# Fitting a helical minibinder to ribosome-recycling factor

An aspartate near the start of the chain marks one end of an acid-rich, mostly helical site on the target, ribosome-recycling factor from Syntrophomonas wolfei subsp. wolfei.

Target sequence: MIKDILSDTEERMKKTIEHLRKDLASLRAGRANPAMLEKIMVDYYGQPTPINQLANITVPEARLLVIQPWDKTIIASIEKAIMKSDLGINPSNDGNVIRLVIPQLTEERRKELVKVLRKRAEEARVAVRNIRRDSNELLKSGEKEKLISEDDNKKGMDDIQKETDRHIKEIDSILQGKEKEIMEV

Starting binder, 67 residues: QTAAELRHMIRALERMLRRLERAARHGGDPGISSLIASLASIIRRLRRRLRRAMRDDDDDDDDRRRR

The two are predicted to dock like this:
Amino acid sequence: MIKDILSDTEERMKKTIEHLRKDLASLRAGRANPAMLEKIMVDYYGQPTPINQLANITVPEARLLVIQPWDKTIIASIEKAIMKSDLGINPSNDGNVIRLVIPQLTEERRKELVKVLRKRAEEARVAVRNIRRDSNELLKSGEKEKLISEDDNKKGMDDIQKETDRHIKEIDSILQGKEKEIMEV
Amino acid sequence: QTAAELRHMIRALERMLRRLERAARHGGDPGISSLIASLASIIRRLRRRLRRAMRDDDDDDDDRRRR
Repeated sequence: MIKDILSDTEERMKKTIEHLRKDLASLRAGRANPAMLEKIMVDYYGQPTPINQLANITVPEARLLVIQPWDKTIIASIEKAIMKSDLGINPSNDGNVIRLVIPQLTEERRKELVKVLRKRAEEARVAVRNIRRDSNELLKSGEKEKLISEDDNKKGMDDIQKETDRHIKEIDSILQGKEKEIMEV
Repeated sequence: QTAAELRHMIRALERMLRRLERAARHGGDPGISSLIASLASIIRRLRRRLRRAMRDDDDDDDDRRRR
């Protein structure tokens, strides 16, 4: 029973960390990334088709996406799909490739992103602490039902606290790394 | 852990789960949903261990005659 509660605790805290990493990865403002285009669909011979199936997407510079279609006749269709999207970037083309210039972050936008990062990290810390609370409640209930001893309950709560502290430190590390990334652009 | 011990733990935890599900229906504490999900996950882990313990008990029947 104790091992099962501890395994559930660790699994749920790991999922919280994975969710945070995905949330922060979606905040890629200020840098070009091919993933920015993955939701944009282009009408290709009557079928909605992702840009990455129709073109080679490269990032030659930190704030530049280059889209090189396999078939140059669809350049206009790709540009139109980008303009219709919520990306908010005007494409340009030279008849061969499409270029997207990612706007440089203003100081105001940078501060806004840092606020979002800190909010997401705090939500993750709260989630980790809520998992600790749930696991401690299960340990207390297990002792009350005499499924575990008082000594096992005390040791289990200590182990859950250690997992909590470890995952909180990981959240802090993730936040610090992402803040540094944003400050460098 | 024996199959009998695992069955006892599972039954106790299933009673707790039913009590929590009733409490969630009558007075929506937001924390109860996560506790229900955690408890269901632990019961699933214990049921998997029970199935393994039942296989091991079948394999050990000949050894019990020697004890």

All structures here are predicted, and the binding outcomes are computed from them, not measured. Each candidate carries swaps in the binder and is compared with the reference, the best design so far.

## The face of helix 2 and its neighbours

Binder Leu13 grazes target Met1 and Leu147, and Arg19 forms a salt bridge with target Glu145. Leu35 rests on target Asp134, Glu137 and Leu138, while Ser38 hydrogen-bonds to target Asp8 and Arg12. Is Leu13→Phe + Arg19→Glu + Leu35→Gly + Ser38→Gln harmful or helpful to the complex?

Very harmful, by prediction, with no reliable docked position. Charge reversal beside Glu145 and lost leucine packing are plausible causes, but the four swaps cannot be separated.

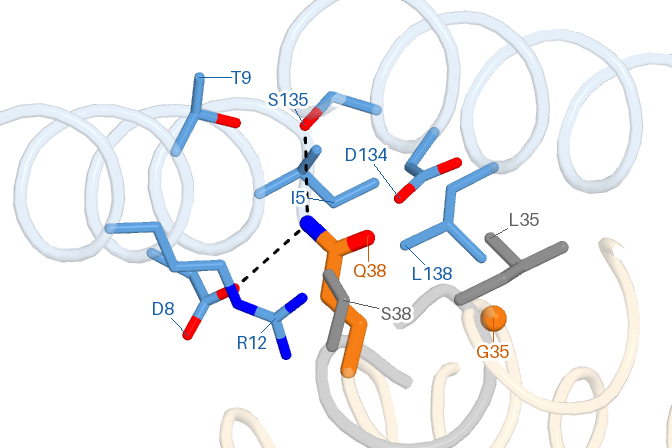
Ser38→Gln and Leu35→Gly near target Asp8, Arg12, Asp134 and Leu138, with old side chains gray, new ones orange and target residues blue. Only one of the repeated predictions is pictured each time, with dashes for its possible hydrogen bonds; the text follows the consensus of the predictions, so the two can differ.

Binder Leu46 lies against target Asp4. Does the Leu46→Ile candidate hold onto the target as well as before?

Yes, and it is predicted to hold far better, so it becomes the reference. Ile46 still meets Asp4, and binder Arg15 gains a salt bridge to target Glu145. Branching nearer the backbone may adjust how the helices sit, though the contacts hardly explain so large a gain.

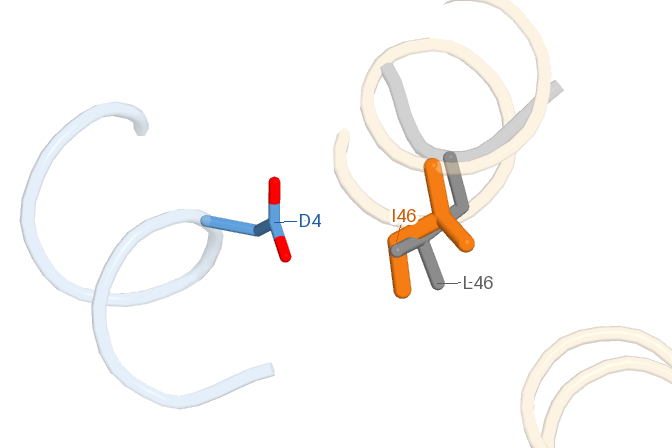
Leu46→Ile beside target Asp4.

Binder Leu39 makes a nonpolar contact with target Leu138. Can you tell whether Leu39→Met damages the interface?

Yes, predicted binding suffers, and leucine stays. Methionine also reaches Leu138, but its flexible chain may fit less snugly.

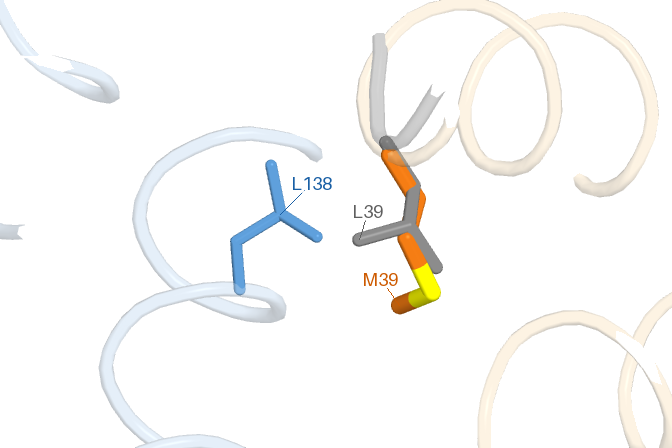
Leu39→Met beside target Leu138.

Binder Ser34 and Ser41 hydrogen-bond to target Asp134 and Asp8, respectively. What happens to binding with Ser34→Asp + Ser41→Tyr?

It is predicted to go down. Asp34 brings a like charge near Asp134, and Tyr41 trades the hydrogen bond for packing. Binder Arg45 moves its salt bridge from target Glu11 to Asp4, Leu35 loses target Glu137, and Met9 settles on target Leu147. Small hydroxyl groups probably suit these carboxylates better, and both serines stay.

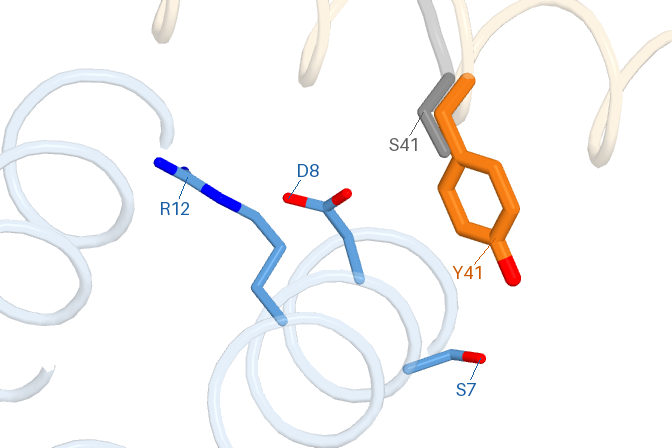
Ser41→Tyr near target Ser7, Asp8 and Arg12.

## Around the target's first helix

Binder Met16 touches target Ser141 and Glu145, while Arg45 lies along target Asp4 and Ser7 and pairs with Glu11. Is Met16→Ser + Arg45→His expected to enhance or reduce affinity?

It is expected to reduce it sharply, and no convincing complex forms in the model. Histidine is shorter than arginine and mostly uncharged, so it probably cannot keep the salt bridge. Serine may also give up packing.

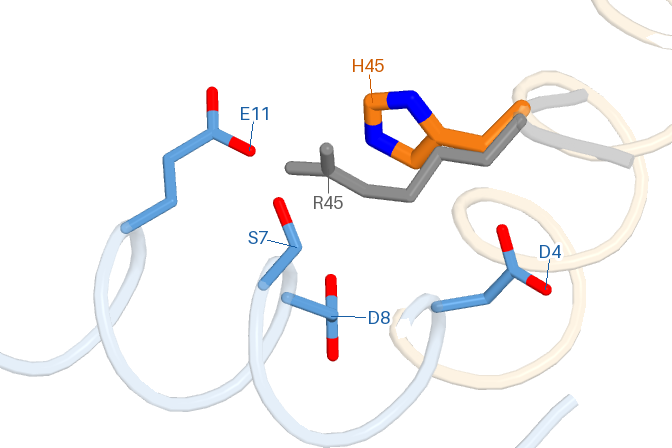
Arg45→His near target Asp4, Ser7, Asp8 and Glu11.

Binder Leu39 meets target Leu138, and Ile42 sits against target Asp4, Ile5 and Asp8. What does Leu39→Gln + Ile42→Gln do to affinity?

It lowers predicted affinity greatly, leaving the binder's placement uncertain. Polar amides likely make poor partners for the nonpolar patch formed by target Ile5 and Leu138.

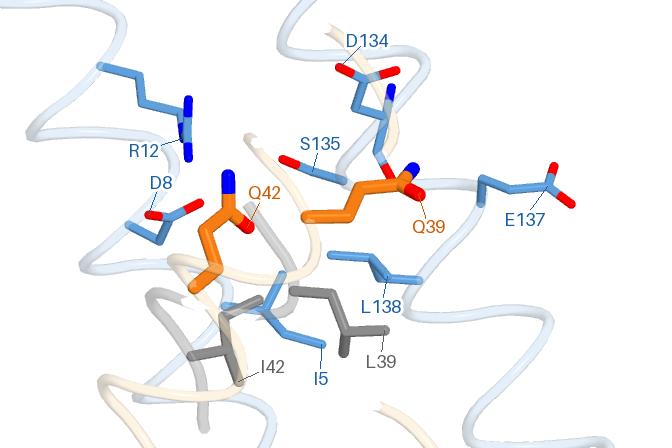
Leu39→Gln and Ile42→Gln, overlaid on the reference pose, near target Ile5, Asp8 and Leu138.

Binder Ala37 has a backbone hydrogen bond with target Arg12, and Ser41 bonds to target Asp8. Does Ala37→Asp + Ser41→Tyr harm or help the complex?

It harms the modelled complex. Asp37 keeps the backbone bond, but Tyr41 merely leans on Asp8, and binder Arg45 loses its bridge to target Glu11. Both Tyr41 candidates share these changes, which implicates the bulky ring without isolating it.

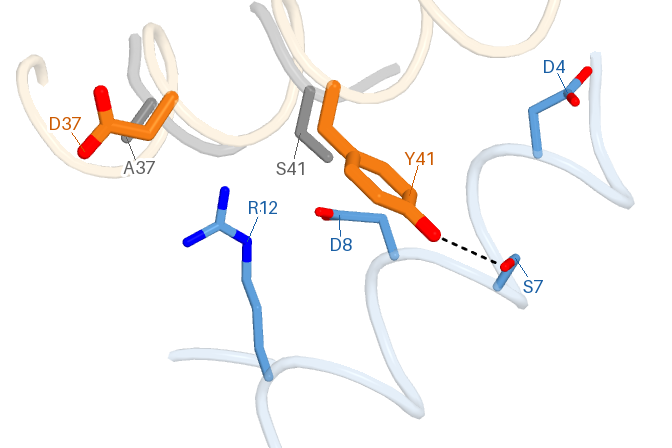
Ala37→Asp and Ser41→Tyr near target Asp4, Ser7, Asp8 and Arg12.

## The far half of helix 2 and the periphery

Binder Asp57, farther along helix 2, has no lasting contact with the target. Does the Asp57→Gly candidate hold on as well as the reference?

Yes, about as well in the prediction, and the swap is not kept. Gly57 also finds no partner. The bridge from binder Arg15 to target Glu145 disappears, suggesting that it is dispensable.

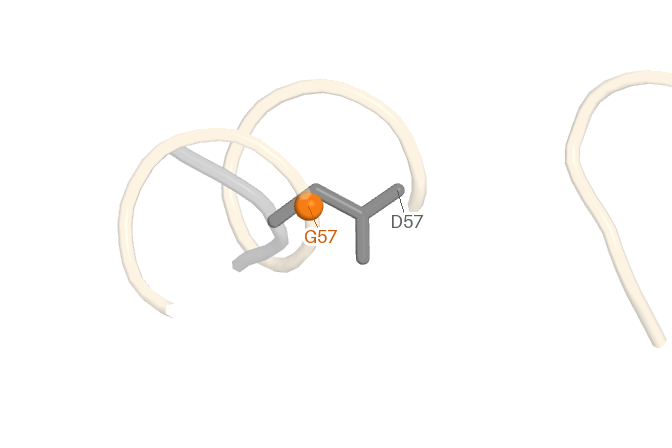
Asp57→Gly, with no target residue close enough to draw.

Binder Arg45 pairs with target Glu11 and touches Ser7, and both it and Ile46 contact target Asp4. Would you say Arg45→Gly + Ile46→Arg damages the interface?

Yes, computed binding suffers badly, with no dependable arrangement of the pair. Glycine removes the bridging side chain and may loosen the helix. An arginine one position along points in a different direction and apparently cannot stand in.

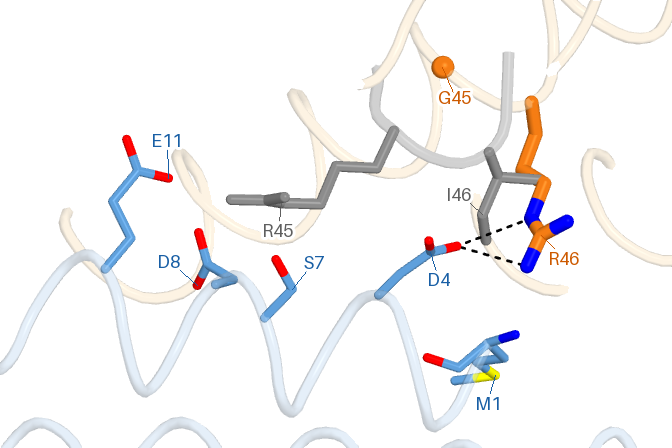
Arg45→Gly and Ile46→Arg near target Met1, Asp4, Ser7 and Glu11.

Binder Met9 brushes target Met1 and Leu147, while Ala24 on helix 1 and Ser33 and Arg66 on helix 2 lack steady partners. What happens to binding with Met9→Gln + Ala24→Tyr + Ser33→Ala + Arg66→Asp?

It is predicted to stay roughly put, so the reference is unchanged. Gln9 brushes the same residues and the others remain unengaged, which probably explains the tolerance.

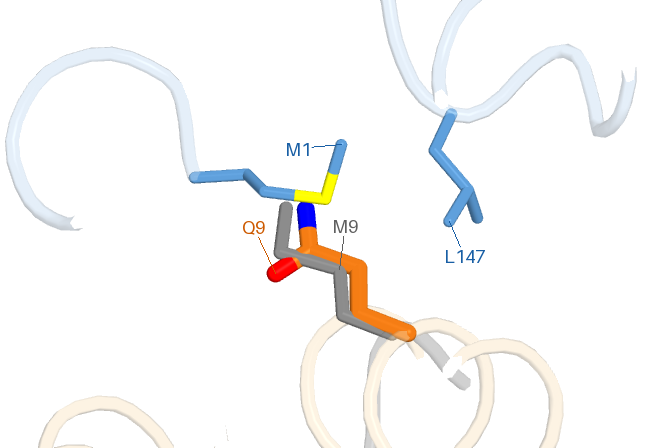
Met9→Gln near target Met1 and Leu147.

## The beginning and middle of helix 2

Binder Gly31 skims target Arg133 and Asp134. Ser38 and Ser41 hydrogen-bond to target Asp8, and Arg45 engages target Asp4, Ser7 and Glu11. Should Gly31→Tyr + Ser38→His + Ser41→Arg + Arg45→Tyr enhance or reduce affinity?

A large reduction is expected, and the model cannot place the binder with confidence. Three small residues become bulky and the partner of Glu11 loses its charge, so crowding and lost pairing may both contribute.

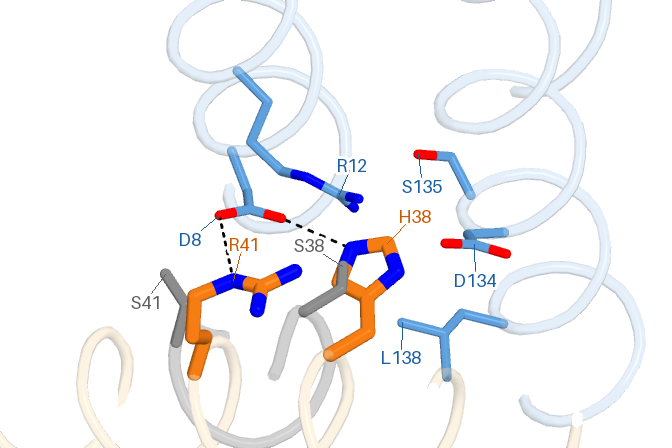
Ser38→His and Ser41→Arg near target Asp8, Arg12, Asp134 and Leu138.

Binder Ala37, Leu39, Ser41 and Ile46 contact target Arg12, Leu138, Asp8 and Asp4, respectively. What does Ala37→Asp + Leu39→Trp + Ser41→His + Ile46→Lys do to affinity?

It lowers computed affinity steeply, and no clear binding mode emerges. The two rings may be too large for this face, although no single swap can be blamed.

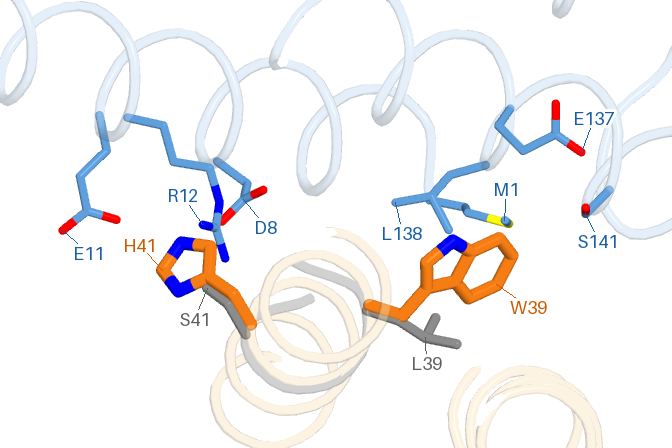
Leu39→Trp and Ser41→His, overlaid on the reference pose, near target Asp8, Glu11, Leu138 and Ser141.

Binder Met9 lightly touches target Met1 and Leu147, as Gly31 does target Arg133 and Asp134. Ser38 bonds to target Asp8, and Arg65 has no steady partner. Is Met9→Gln + Gly31→Lys + Ser38→Ala + Arg65→Ile harmful or helpful?

Helpful, by prediction, and all four swaps join Ile46 in the reference. Lys31 packs against target Arg133 despite their like charges, and Ala38 only grazes target Asp8, Arg12, Asp134 and Leu138. Gln9 stays marginal, Ile65 stays unengaged, and binder Arg15 loses its bridge to target Glu145. Lysine's packing or alanine's preference for helices may outweigh the lost bonds, but neither is tested alone.

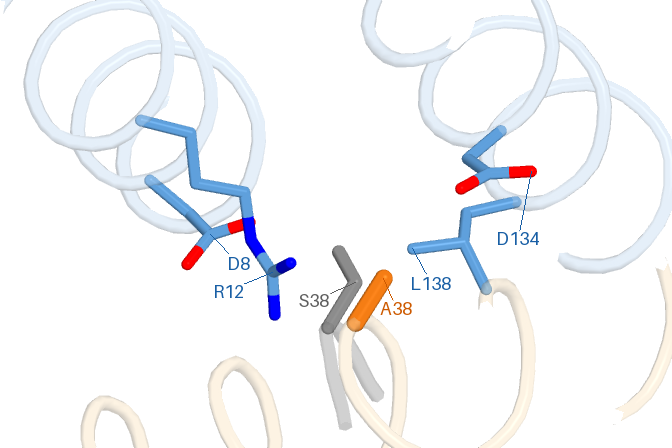
Ser38→Ala near target Asp8, Arg12, Asp134 and Leu138.

## Helix 1 and the central patch

Binder Ala12 rests on target Leu147, and Arg19 pairs with target Glu145. Does the Ala12→Val + Arg19→Leu candidate hold on as well as before?

No, it is predicted to hold far less well, with no trustworthy docking. Leucine cannot form the salt bridge, and valine may crowd Leu147.

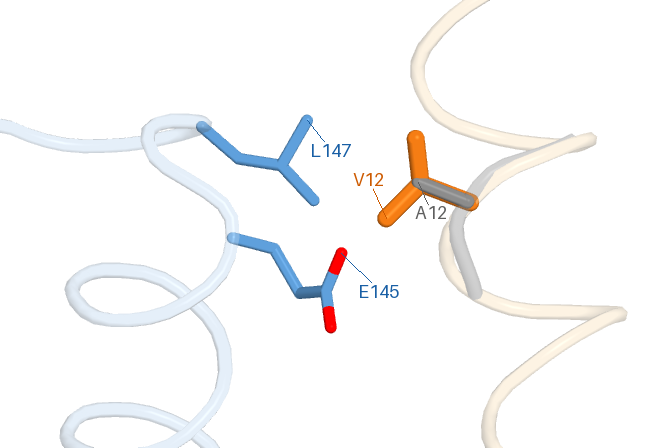
Ala12→Val, overlaid on the reference pose, near target Glu145 and Leu147.

Binder Met16 lies by target Ser141 and Glu145, and Ile42 by target Asp4, Ile5 and Asp8. Can you tell whether Met16→Val + Ile42→Val damages the interface?

No damage appears: predicted binding benefits, and both swaps are kept. Val16 touches Glu145, Val42 retains isoleucine's partners, and binder Arg15 regains its bridge to Glu145. Smaller nonpolar side chains may let the helices settle closer, though each swap's share is unknown.

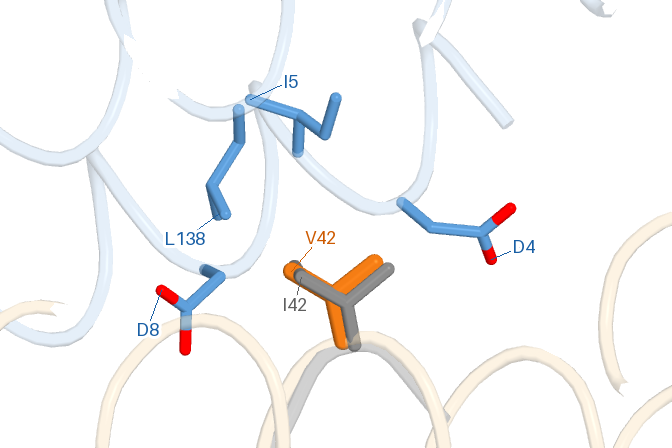
Ile42→Val near target Asp4, Ile5, Asp8 and Leu138.

## The whole interface

The best design, predicted to bind far better than the start and with a confidently modelled interface, carries Met9→Gln + Met16→Val + Gly31→Lys + Ser38→Ala + Ile42→Val + Leu46→Ile + Arg65→Ile.

Its sequence: QTAAELRHQIRALERVLRRLERAARHGGDPKISSLIAALASVIRRIRRRLRRAMRDDDDDDDDRIRR

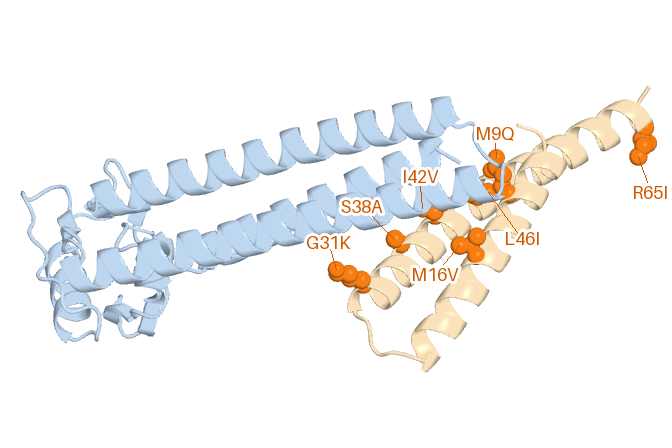
The final complex, with the target pale blue, the binder pale orange and side chains that differ from the start as orange spheres.

The predictions favor a compact aliphatic stripe on binder helix 2: Leu35 and Leu39 against target Leu138, Val42 against target Ile5, and Ile46 against target Asp4. Ile46 is the only gain traced to a single swap.

Around that stripe, they favor partners for the target's acids: binder Arg19, Arg45 and Arg49 for Glu145, Glu11 and Asp4, and binder Ser34 and Ser41 for Asp134 and Asp8. Small nonpolar residues at binder positions 12, 16 and 38 complete the face.

They disfavor methionine at 39 and, on the evidence of combined swaps, bulk at 38 or 41, an acid at 34, polar residues in the stripe, and loss of Arg19 or Arg45.